# Minibinder variants against a bacterial four helix bundle protein

Target, a bacterial four helix bundle protein: MIKDVTDLEIYNLALELLNPVYKLANLIPQDHRKLKYQLIDAAEKIAPIIAEGFGKKKAPREFCRFLSMALGSSDEIITHIRQVKIVSQNYQRIKAEDCDLLIEKYKILSKRINKLLSSWQRFS

Starting minibinder: MLTKPERQRQEMAALLASGRRLFAASKDEAVLDEFFNYVLDFFDDDENDDDFEPETEALIDKLVEAYKDFKRRLAAQ

Structure prediction before any mutation:
Amino acid sequence: MIKDVTDLEIYNLALELLNPVYKLANLIPQDHRKLKYQLIDAAEKIAPIIAEGFGKKKAPREFCRFLSMALGSSDEIITHIRQVKIVSQNYQRIKAEDCDLLIEKYKILSKRINKLLSSWQRFS
Amino acid sequence: MLTKPERQRQEMAALLASGRRLFAASKDEAVLDEFFNYVLDFFDDDENDDDFEPETEALIDKLVEAYKDFKRRLAAQ
Repeated sequence: MIKDVTDLEIYNLALELLNPVYKLANLIPQDHRKLKYQLIDAAEKIAPIIAEGFGKKKAPREFCRFLSMALGSSDEIITHIRQVKIVSQNYQRIKAEDCDLLIEKYKILSKRINKLLSSWQRFS
Repeated sequence: MLTKPERQRQEMAALLASGRRLFAASKDEAVLDEFFNYVLDFFDDDENDDDFEPETEALIDKLVEAYKDFKRRLAAQ
């Protein structure tokens, strides 16, 4: 039975993905520091956005709005990691396969957020 | 042993019955917190990522209808 946002799978997954993001971001070279901070910033926003939406779940349109924002941040991260993968072409400390693995994990998160969003829209 | 679609249908039928009882017994929007916790419990489940069979879809439509009827009753008081 879900009673708290910490019972919500998408919230827990968003938090679980932070350490892999920090590990990858730590390898980004200084001349790409803007990409590093954009990736970290986007990843850190997802769980708080979901938590705020959870507090509004009995107002379906509001919960959908927050779920849509969380989905947007998850999709944005995928693009940031694709940019990191381009950096890896000329910087061997970053492994392209680590980028691909993390992209797949964020694709899973995006799919789960979108499924919940689609379900909640029915109550709007 | 229930198949996945049979379990989903039974869970949704039980949720619909519970939602109807909850809405029939109350005039207070506070019950929506409990209602939507039950709805989250069903939809935040990775076993429920697949397309639902038509019978389960019909039950979900009835659940949404029950919710919207309750909201209309609240707005009328």

All structures and binding effects described here are computed predictions rather than measurements.

## p.Glu29Asn + p.Val64Met

Problem: What follows from removing a charge in binder helix 2 and lengthening a side chain in helix 3?

Solution: The pair is expected to hurt, so the starting design stays. Position 29 has no steady target contact either way. Met64, like valine, rests on target Arg122 and Phe123, but binder Leu63 loses Phe123, perhaps crowded out by methionine.

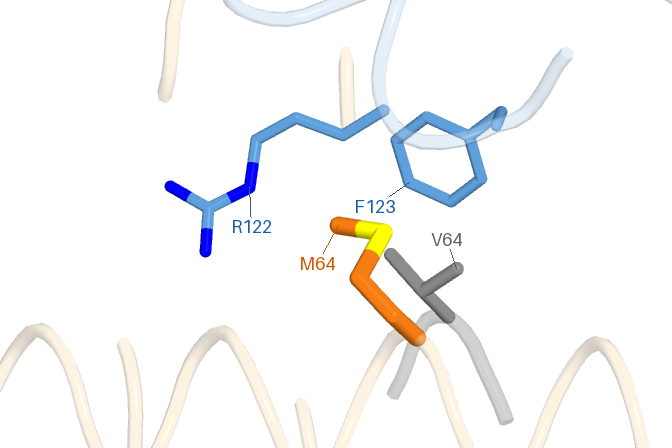
Mutation p.Val64Met beside target Arg122 and Phe123, with the old side chain gray, the new one orange and target residues blue. Throughout, dashed lines are the polar contacts of just the one model drawn; the text goes by what most predictions agree on, which may be fewer bonds.

## p.Asp33Tyr

Problem: How does an aromatic ring compare with this helix 2 acid?

Solution: It is predicted to be tolerated, without gain, and is not kept. Aspartate's salt bridge to target Lys58 gives way to glancing contact with Lys57 and Lys58, suggesting that the bridge is dispensable.

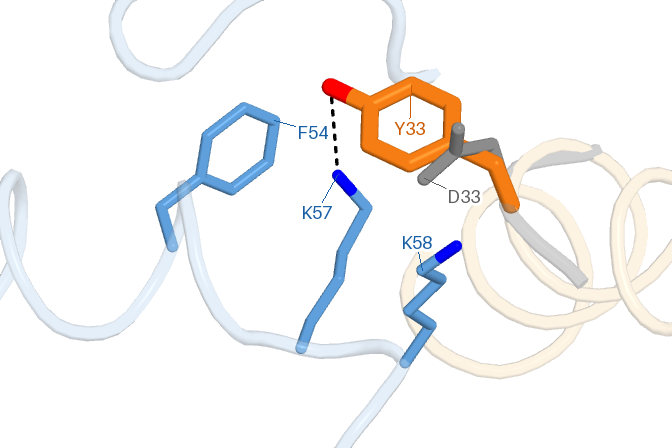
Mutation p.Asp33Tyr near target Phe54, Lys57 and Lys58.

## p.Ser18Glu + p.Lys68Arg

Problem: What comes of adding an acid to helix 1 and exchanging basic residues in helix 3?

Solution: Predicted binding hardly changes, and neither mutation is kept. Position 18 forms no lasting contact before or after. Lys68 only grazes the target's C-terminal end, while Arg68 hydrogen-bonds to the target's Arg122 backbone, with no evident benefit.

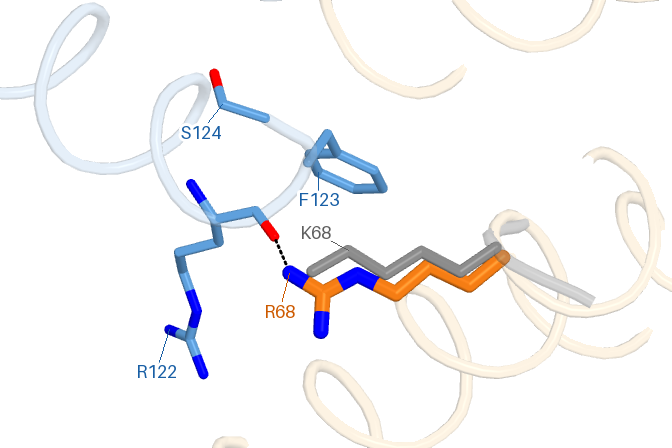
Mutation p.Lys68Arg beside target Arg122, Phe123 and Ser124.

## p.Asp46Pro

Problem: What does proline do in the loop after helix 2?

Solution: This variant is predicted to bind more tightly and becomes the best design so far. Asp46 forms a salt bridge with target Arg112 but lies near the like-charged target Glu9. Proline packs against both, and binder Asp44 also loses its close approach to Glu9's charge. Less repulsion, and possibly a stiffer loop, may outweigh the lost bridge.

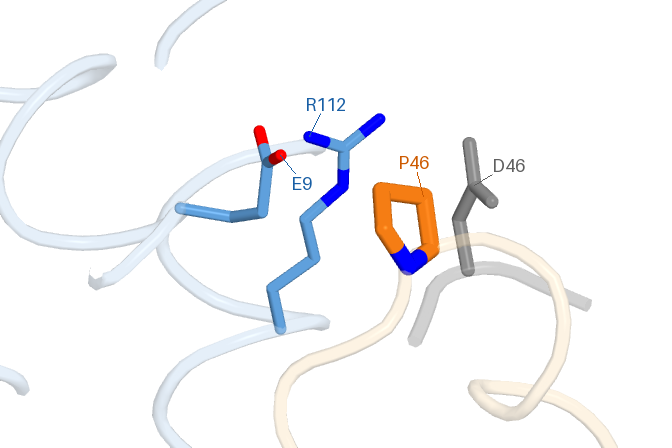
Mutation p.Asp46Pro with target Glu9 and Arg112.

## p.Phe36Trp + p.Asp49Arg

Problem: How do a larger ring in helix 2 and a charge reversal in the loop fare?

Solution: They are predicted to be very damaging and are dropped. Trp36 retains phenylalanine's target partners (Lys57, Lys58, Pro60, Trp120 and Phe123) and adds a hydrogen bond to the Lys58 backbone. However, binder Leu32 loses Lys58. Replacing a loosely engaged aspartate, Arg49 puts positive charge against target Arg112, which binder Pro46 no longer touches. Bulk, repulsion or both could be responsible.

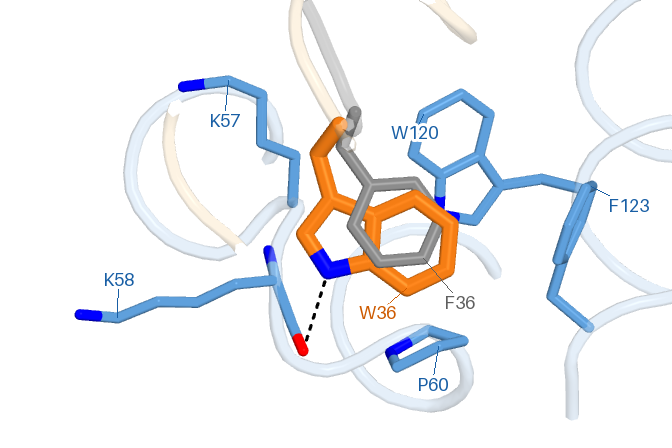
Mutation p.Phe36Trp among target Lys57, Lys58, Pro60, Trp120 and Phe123.

## p.Tyr38Met + p.Asp44Tyr + p.Ile60Asp

Problem: What happens when two helix 2 mutations accompany a new acid in helix 3?

Solution: Much weaker binding is predicted, so none is retained. Position 38 loses target Met1. Asp44 hydrogen-bonds to the backbone of target Glu9 and Ile10, whereas Tyr44 merely leans on Ile2, and binder Pro46 loses its packing too. Position 60 trades packing on target Arg122 for a salt bridge. The lost backbone bonds are a plausible cause, though not an isolated one.

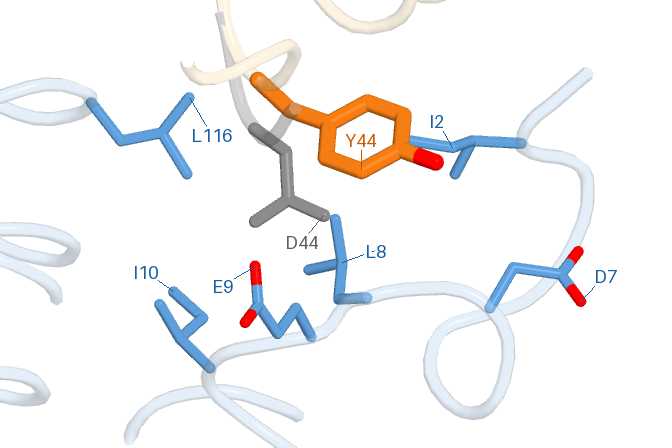
Mutation p.Asp44Tyr near target Ile2, Leu8, Glu9 and Ile10.

## p.Asp33Glu + p.Leu40Ala

Problem: Within helix 2, what is the effect of lengthening an acid and shortening a hydrophobic side chain?

Solution: The combination is expected to help, and both join the best design so far. Glu33 shifts the salt bridge from target Lys58 to Lys57 while still touching Lys58. Leu40 reaches a largely hydrophobic target patch (Ile2, Leu8, Phe54, Lys57, Phe63, Leu116 and Trp120), of which alanine keeps only Ile2 and Trp120. Lost packing does not explain a gain, and neither mutation can be credited alone.

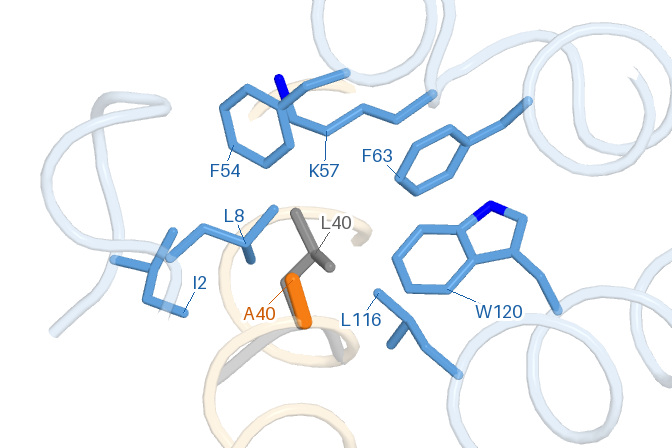
Mutation p.Leu40Ala facing target Ile2, Phe54, Leu116 and Trp120.

## p.Glu33Val + p.Pro46Leu + p.Asn48Glu

Problem: How does valine in helix 2 combine with leucine and glutamate in the loop?

Solution: The set is expected to hurt badly and is discarded. Val33 gives up the bridge to target Lys57. Leu46 exchanges proline's packing for contact with target Lys115 and a backbone hydrogen bond to Arg112. Position 48, previously marginal, now touches target Lys111 and pairs with Arg112. Binder Asp44 loses its bond to target Ile10, so a rearranged loop may cost more than it gains.

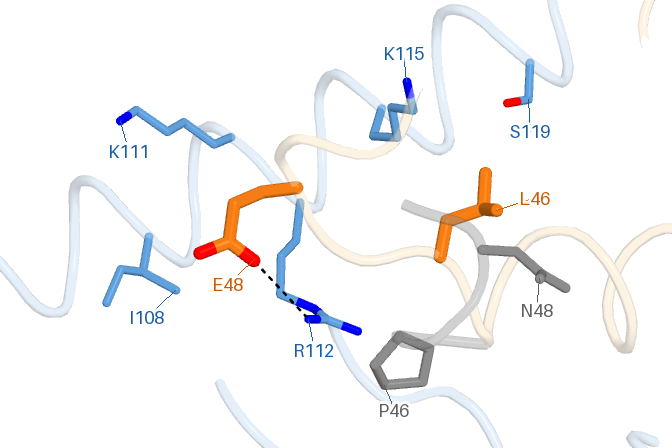
Mutations p.Pro46Leu + p.Asn48Glu near target Lys111, Arg112 and Lys115, with the old binder overlaid on the new pose.

## p.Phe36Asp

Problem: What if a small acid replaces this helix 2 ring?

Solution: The variant is predicted to bind more weakly, so Phe36 stays. Of the ring's target partners, aspartate retains only Trp120, and binder Leu32, Glu33 and Phe35 also lose interactions. A short, charged group probably cannot cover this surface of rings and lysine stems.

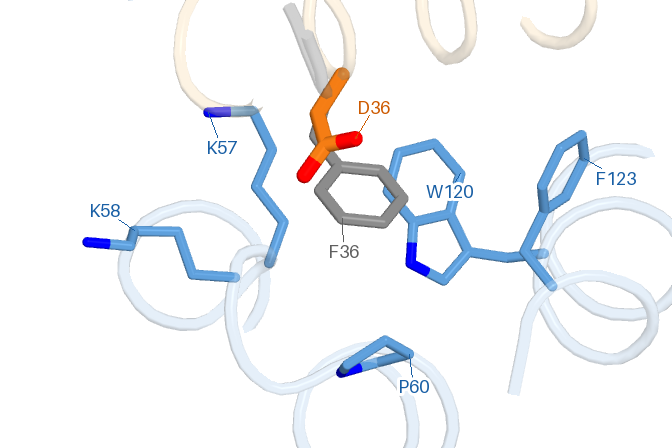
Mutation p.Phe36Asp among target Lys57, Lys58, Pro60, Trp120 and Phe123.

## p.Phe35Ser + p.Asp44Glu + p.Val64Arg

Problem: What results from serine and a longer acid in helix 2, plus arginine in helix 3?

Solution: These mutations are predicted to be severely damaging and are left behind. Beforehand, Phe35 and Val64 both touch target Phe123, while Asp44 bonds to the target backbone. The variant cannot be placed reliably on the target, so its contacts offer no explanation.

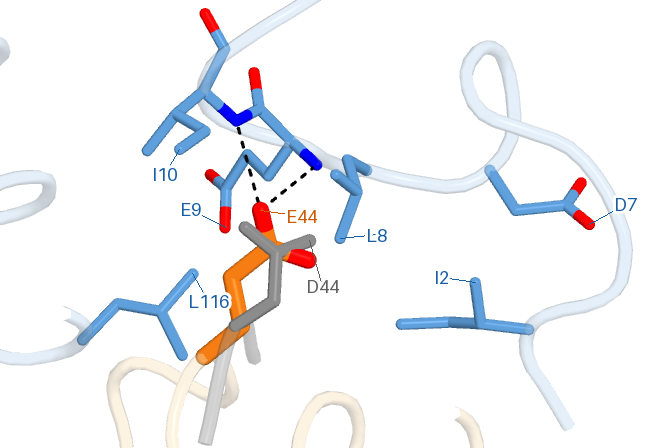
Mutation p.Asp44Glu near target Leu8, Glu9 and Ile10.

## p.Phe36Tyr + p.Pro46Glu + p.Leu63Phe

Problem: How does the binder respond to a hydroxyl in helix 2, an acid in the loop and a ring in helix 3?

Solution: It is predicted to bind far more weakly, and nothing carries forward. Tyr36 gains a hydrogen bond to the target's Lys58 backbone but loses Phe123, which position 63 touches both before and after. Glu46 abandons proline's packing and returns negative charge beside target Glu9, plausibly restoring repulsion.

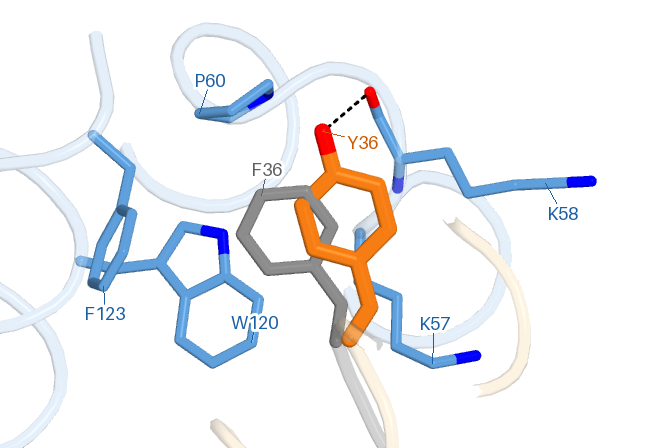
Mutation p.Phe36Tyr among target Lys57, Lys58, Pro60, Trp120 and Phe123.

## p.Asp49Val + p.Phe52Leu + p.Ile60Phe

Problem: What do two aliphatic residues in the loop and a ring in helix 3 do together?

Solution: They are predicted to be advantageous, and all three enter the best design so far. Val49 settles against target Lys111 and Arg112, which aspartate only brushes, while position 52 loosens its contact with target Lys115. Phe60 extends isoleucine's contact with target Arg122 to Ser119 and Phe123, although binder Leu63 loses Phe123. Broader packing at 49 and 60 may explain the gain, but their shares are unknown.

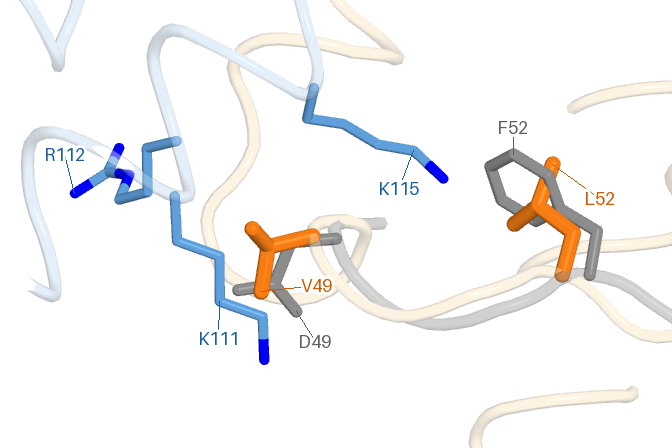
Mutations p.Asp49Val + p.Phe52Leu beside target Lys111, Arg112 and Lys115.

## p.Asn37Gly + p.Ala40Leu

Problem: What happens when leucine returns to helix 2 alongside a glycine?

Solution: The pair is expected to make little difference and is not adopted. Leu40 regains the hydrophobic patch. Gly37 keeps a hydrogen bond to the target's Ile2 backbone but lacks asparagine's bond to Lys57. The effects may cancel, or filling the patch may add little.

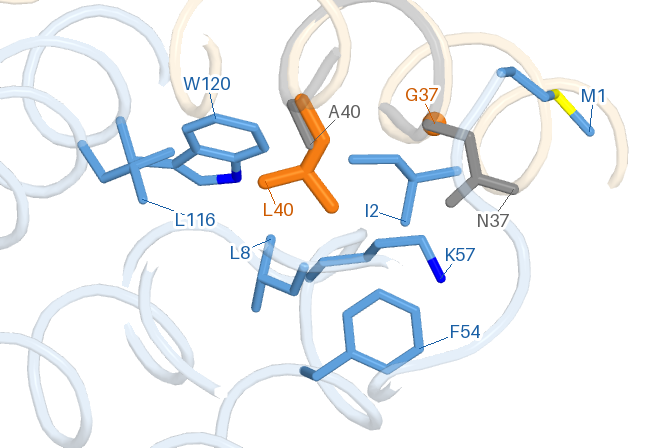
Mutations p.Asn37Gly + p.Ala40Leu near target Ile2, Phe54, Lys57 and Trp120.

## p.Phe36Leu + p.Asn48Gln + p.Tyr67Leu

Problem: How do leucines in place of rings in helices 2 and 3 fare, together with a longer loop amide?

Solution: The trio is expected to hurt greatly and is set aside. Leu36 loses target Pro60 and Phe123, and binder Phe35 also loses Phe123. Gln48 gives up a faint contact with target Lys115, while Leu67 still touches Phe123. Reduced coverage around position 36 seems the likeliest cause.

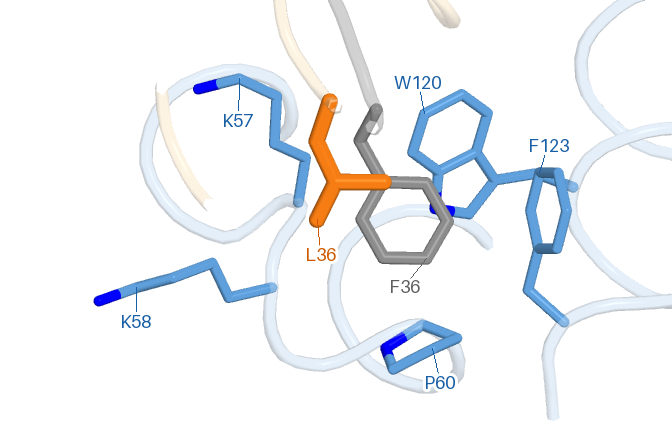
Mutation p.Phe36Leu among target Lys57, Lys58, Pro60, Trp120 and Phe123.

## p.Val64Ile

Problem: What does one extra carbon do at this helix 3 position?

Solution: It is predicted to be tolerated but no better, so valine stays. Both residues lie against target Arg122 and Phe123, consistent with their similar branched, nonpolar shapes.

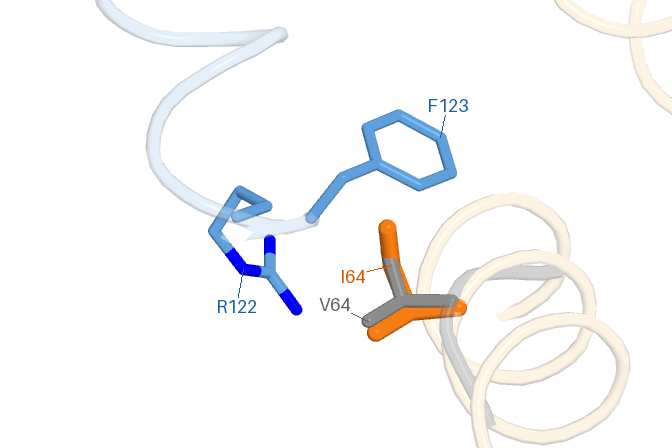
Mutation p.Val64Ile beside target Arg122 and Phe123.

## p.Asp44Phe

Problem: How does a hydrophobic ring compare with the acid late in helix 2?

Solution: Far weaker binding is predicted, and Asp44 remains. Phenylalanine reaches the target's hydrophobic patch, including Phe54, Phe63 and Leu116, but forfeits the hydrogen bonds to Glu9, Ile10 and Arg112. Aspartate suits the exposed backbone amides near the start of a target helix, and added packing apparently cannot replace that pairing.

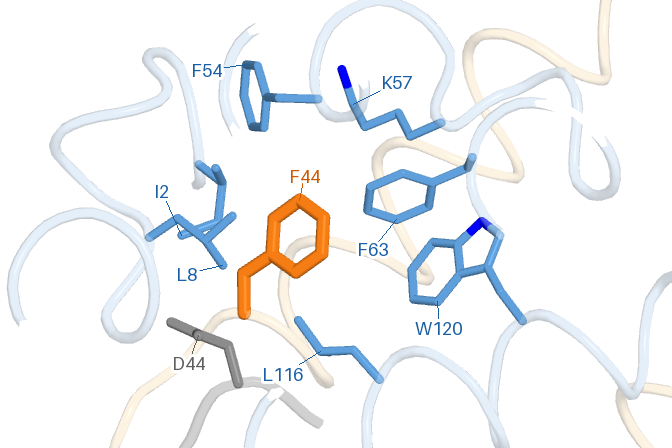
Mutation p.Asp44Phe facing target Leu8, Phe54, Phe63, Leu116 and Trp120.

## p.Phe36Ile

Problem: What if this helix 2 position stays hydrophobic but becomes aliphatic?

Solution: The mutation is predicted to be highly damaging and is not kept. Isoleucine holds target Lys57 and Trp120 but loses Lys58, Pro60 and Phe123. The ring's breadth and flat shape therefore seem to matter beyond hydrophobicity.

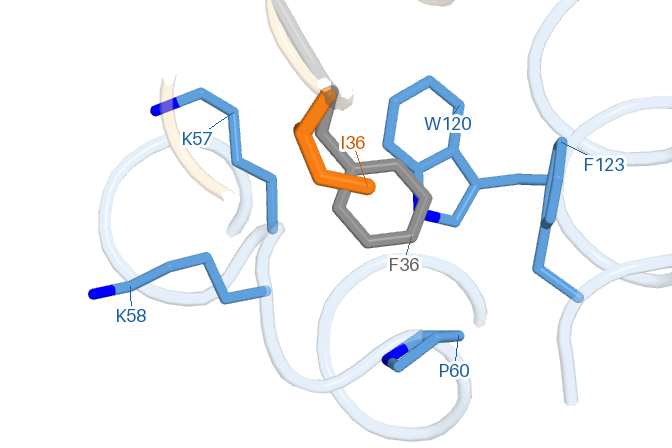
Mutation p.Phe36Ile among target Lys57, Lys58, Pro60, Trp120 and Phe123.

## What this target wants from a binder

The best design overall carries p.Asp33Glu + p.Leu40Ala + p.Asp46Pro + p.Asp49Val + p.Phe52Leu + p.Ile60Phe and is predicted to bind far more tightly than the start.

Final sequence: MLTKPERQRQEMAALLASGRRLFAASKDEAVLEEFFNYVADFFDDPENVDDLEPETEALFDKLVEAYKDFKRRLAAQ

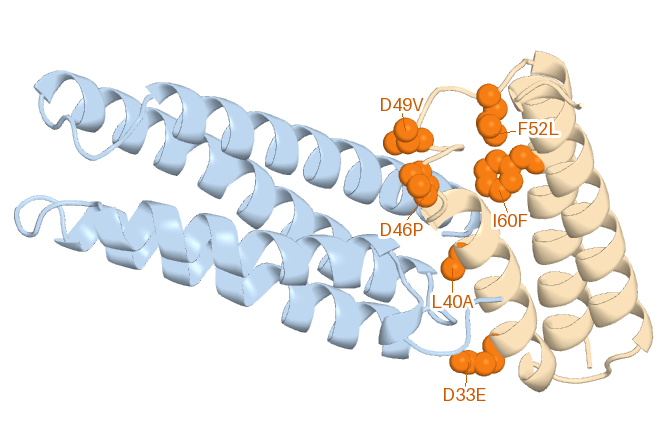
The final complex, with the target pale blue, the binder pale orange and side chains that differ from the start as orange spheres.

The predictions favor two binder anchors: phenylalanine at 36, spanning target Lys57, Lys58, Pro60, Trp120 and Phe123, and aspartate at 44, bonding to the backbone of target Glu9 and Ile10. Every variant replacing either fares worse. They also favor proline at 46, against target Arg112.

Nonpolar or aromatic binder residues at 35, 39, 60, 64 and 67 surround target Phe123, with valine or isoleucine equally suitable at 64. Binder acids at 33, 50, 57 and 61 pair with target lysines and Arg122. Support for binder Glu33, Ala40, Val49, Leu52 and Phe60 comes only from combined mutations.

The predictions argue against an acid at 46 beside target Glu9, possibly against a positive charge at 49 beside target Arg112, and against trading Asp44's hydrogen bonds for hydrophobic bulk.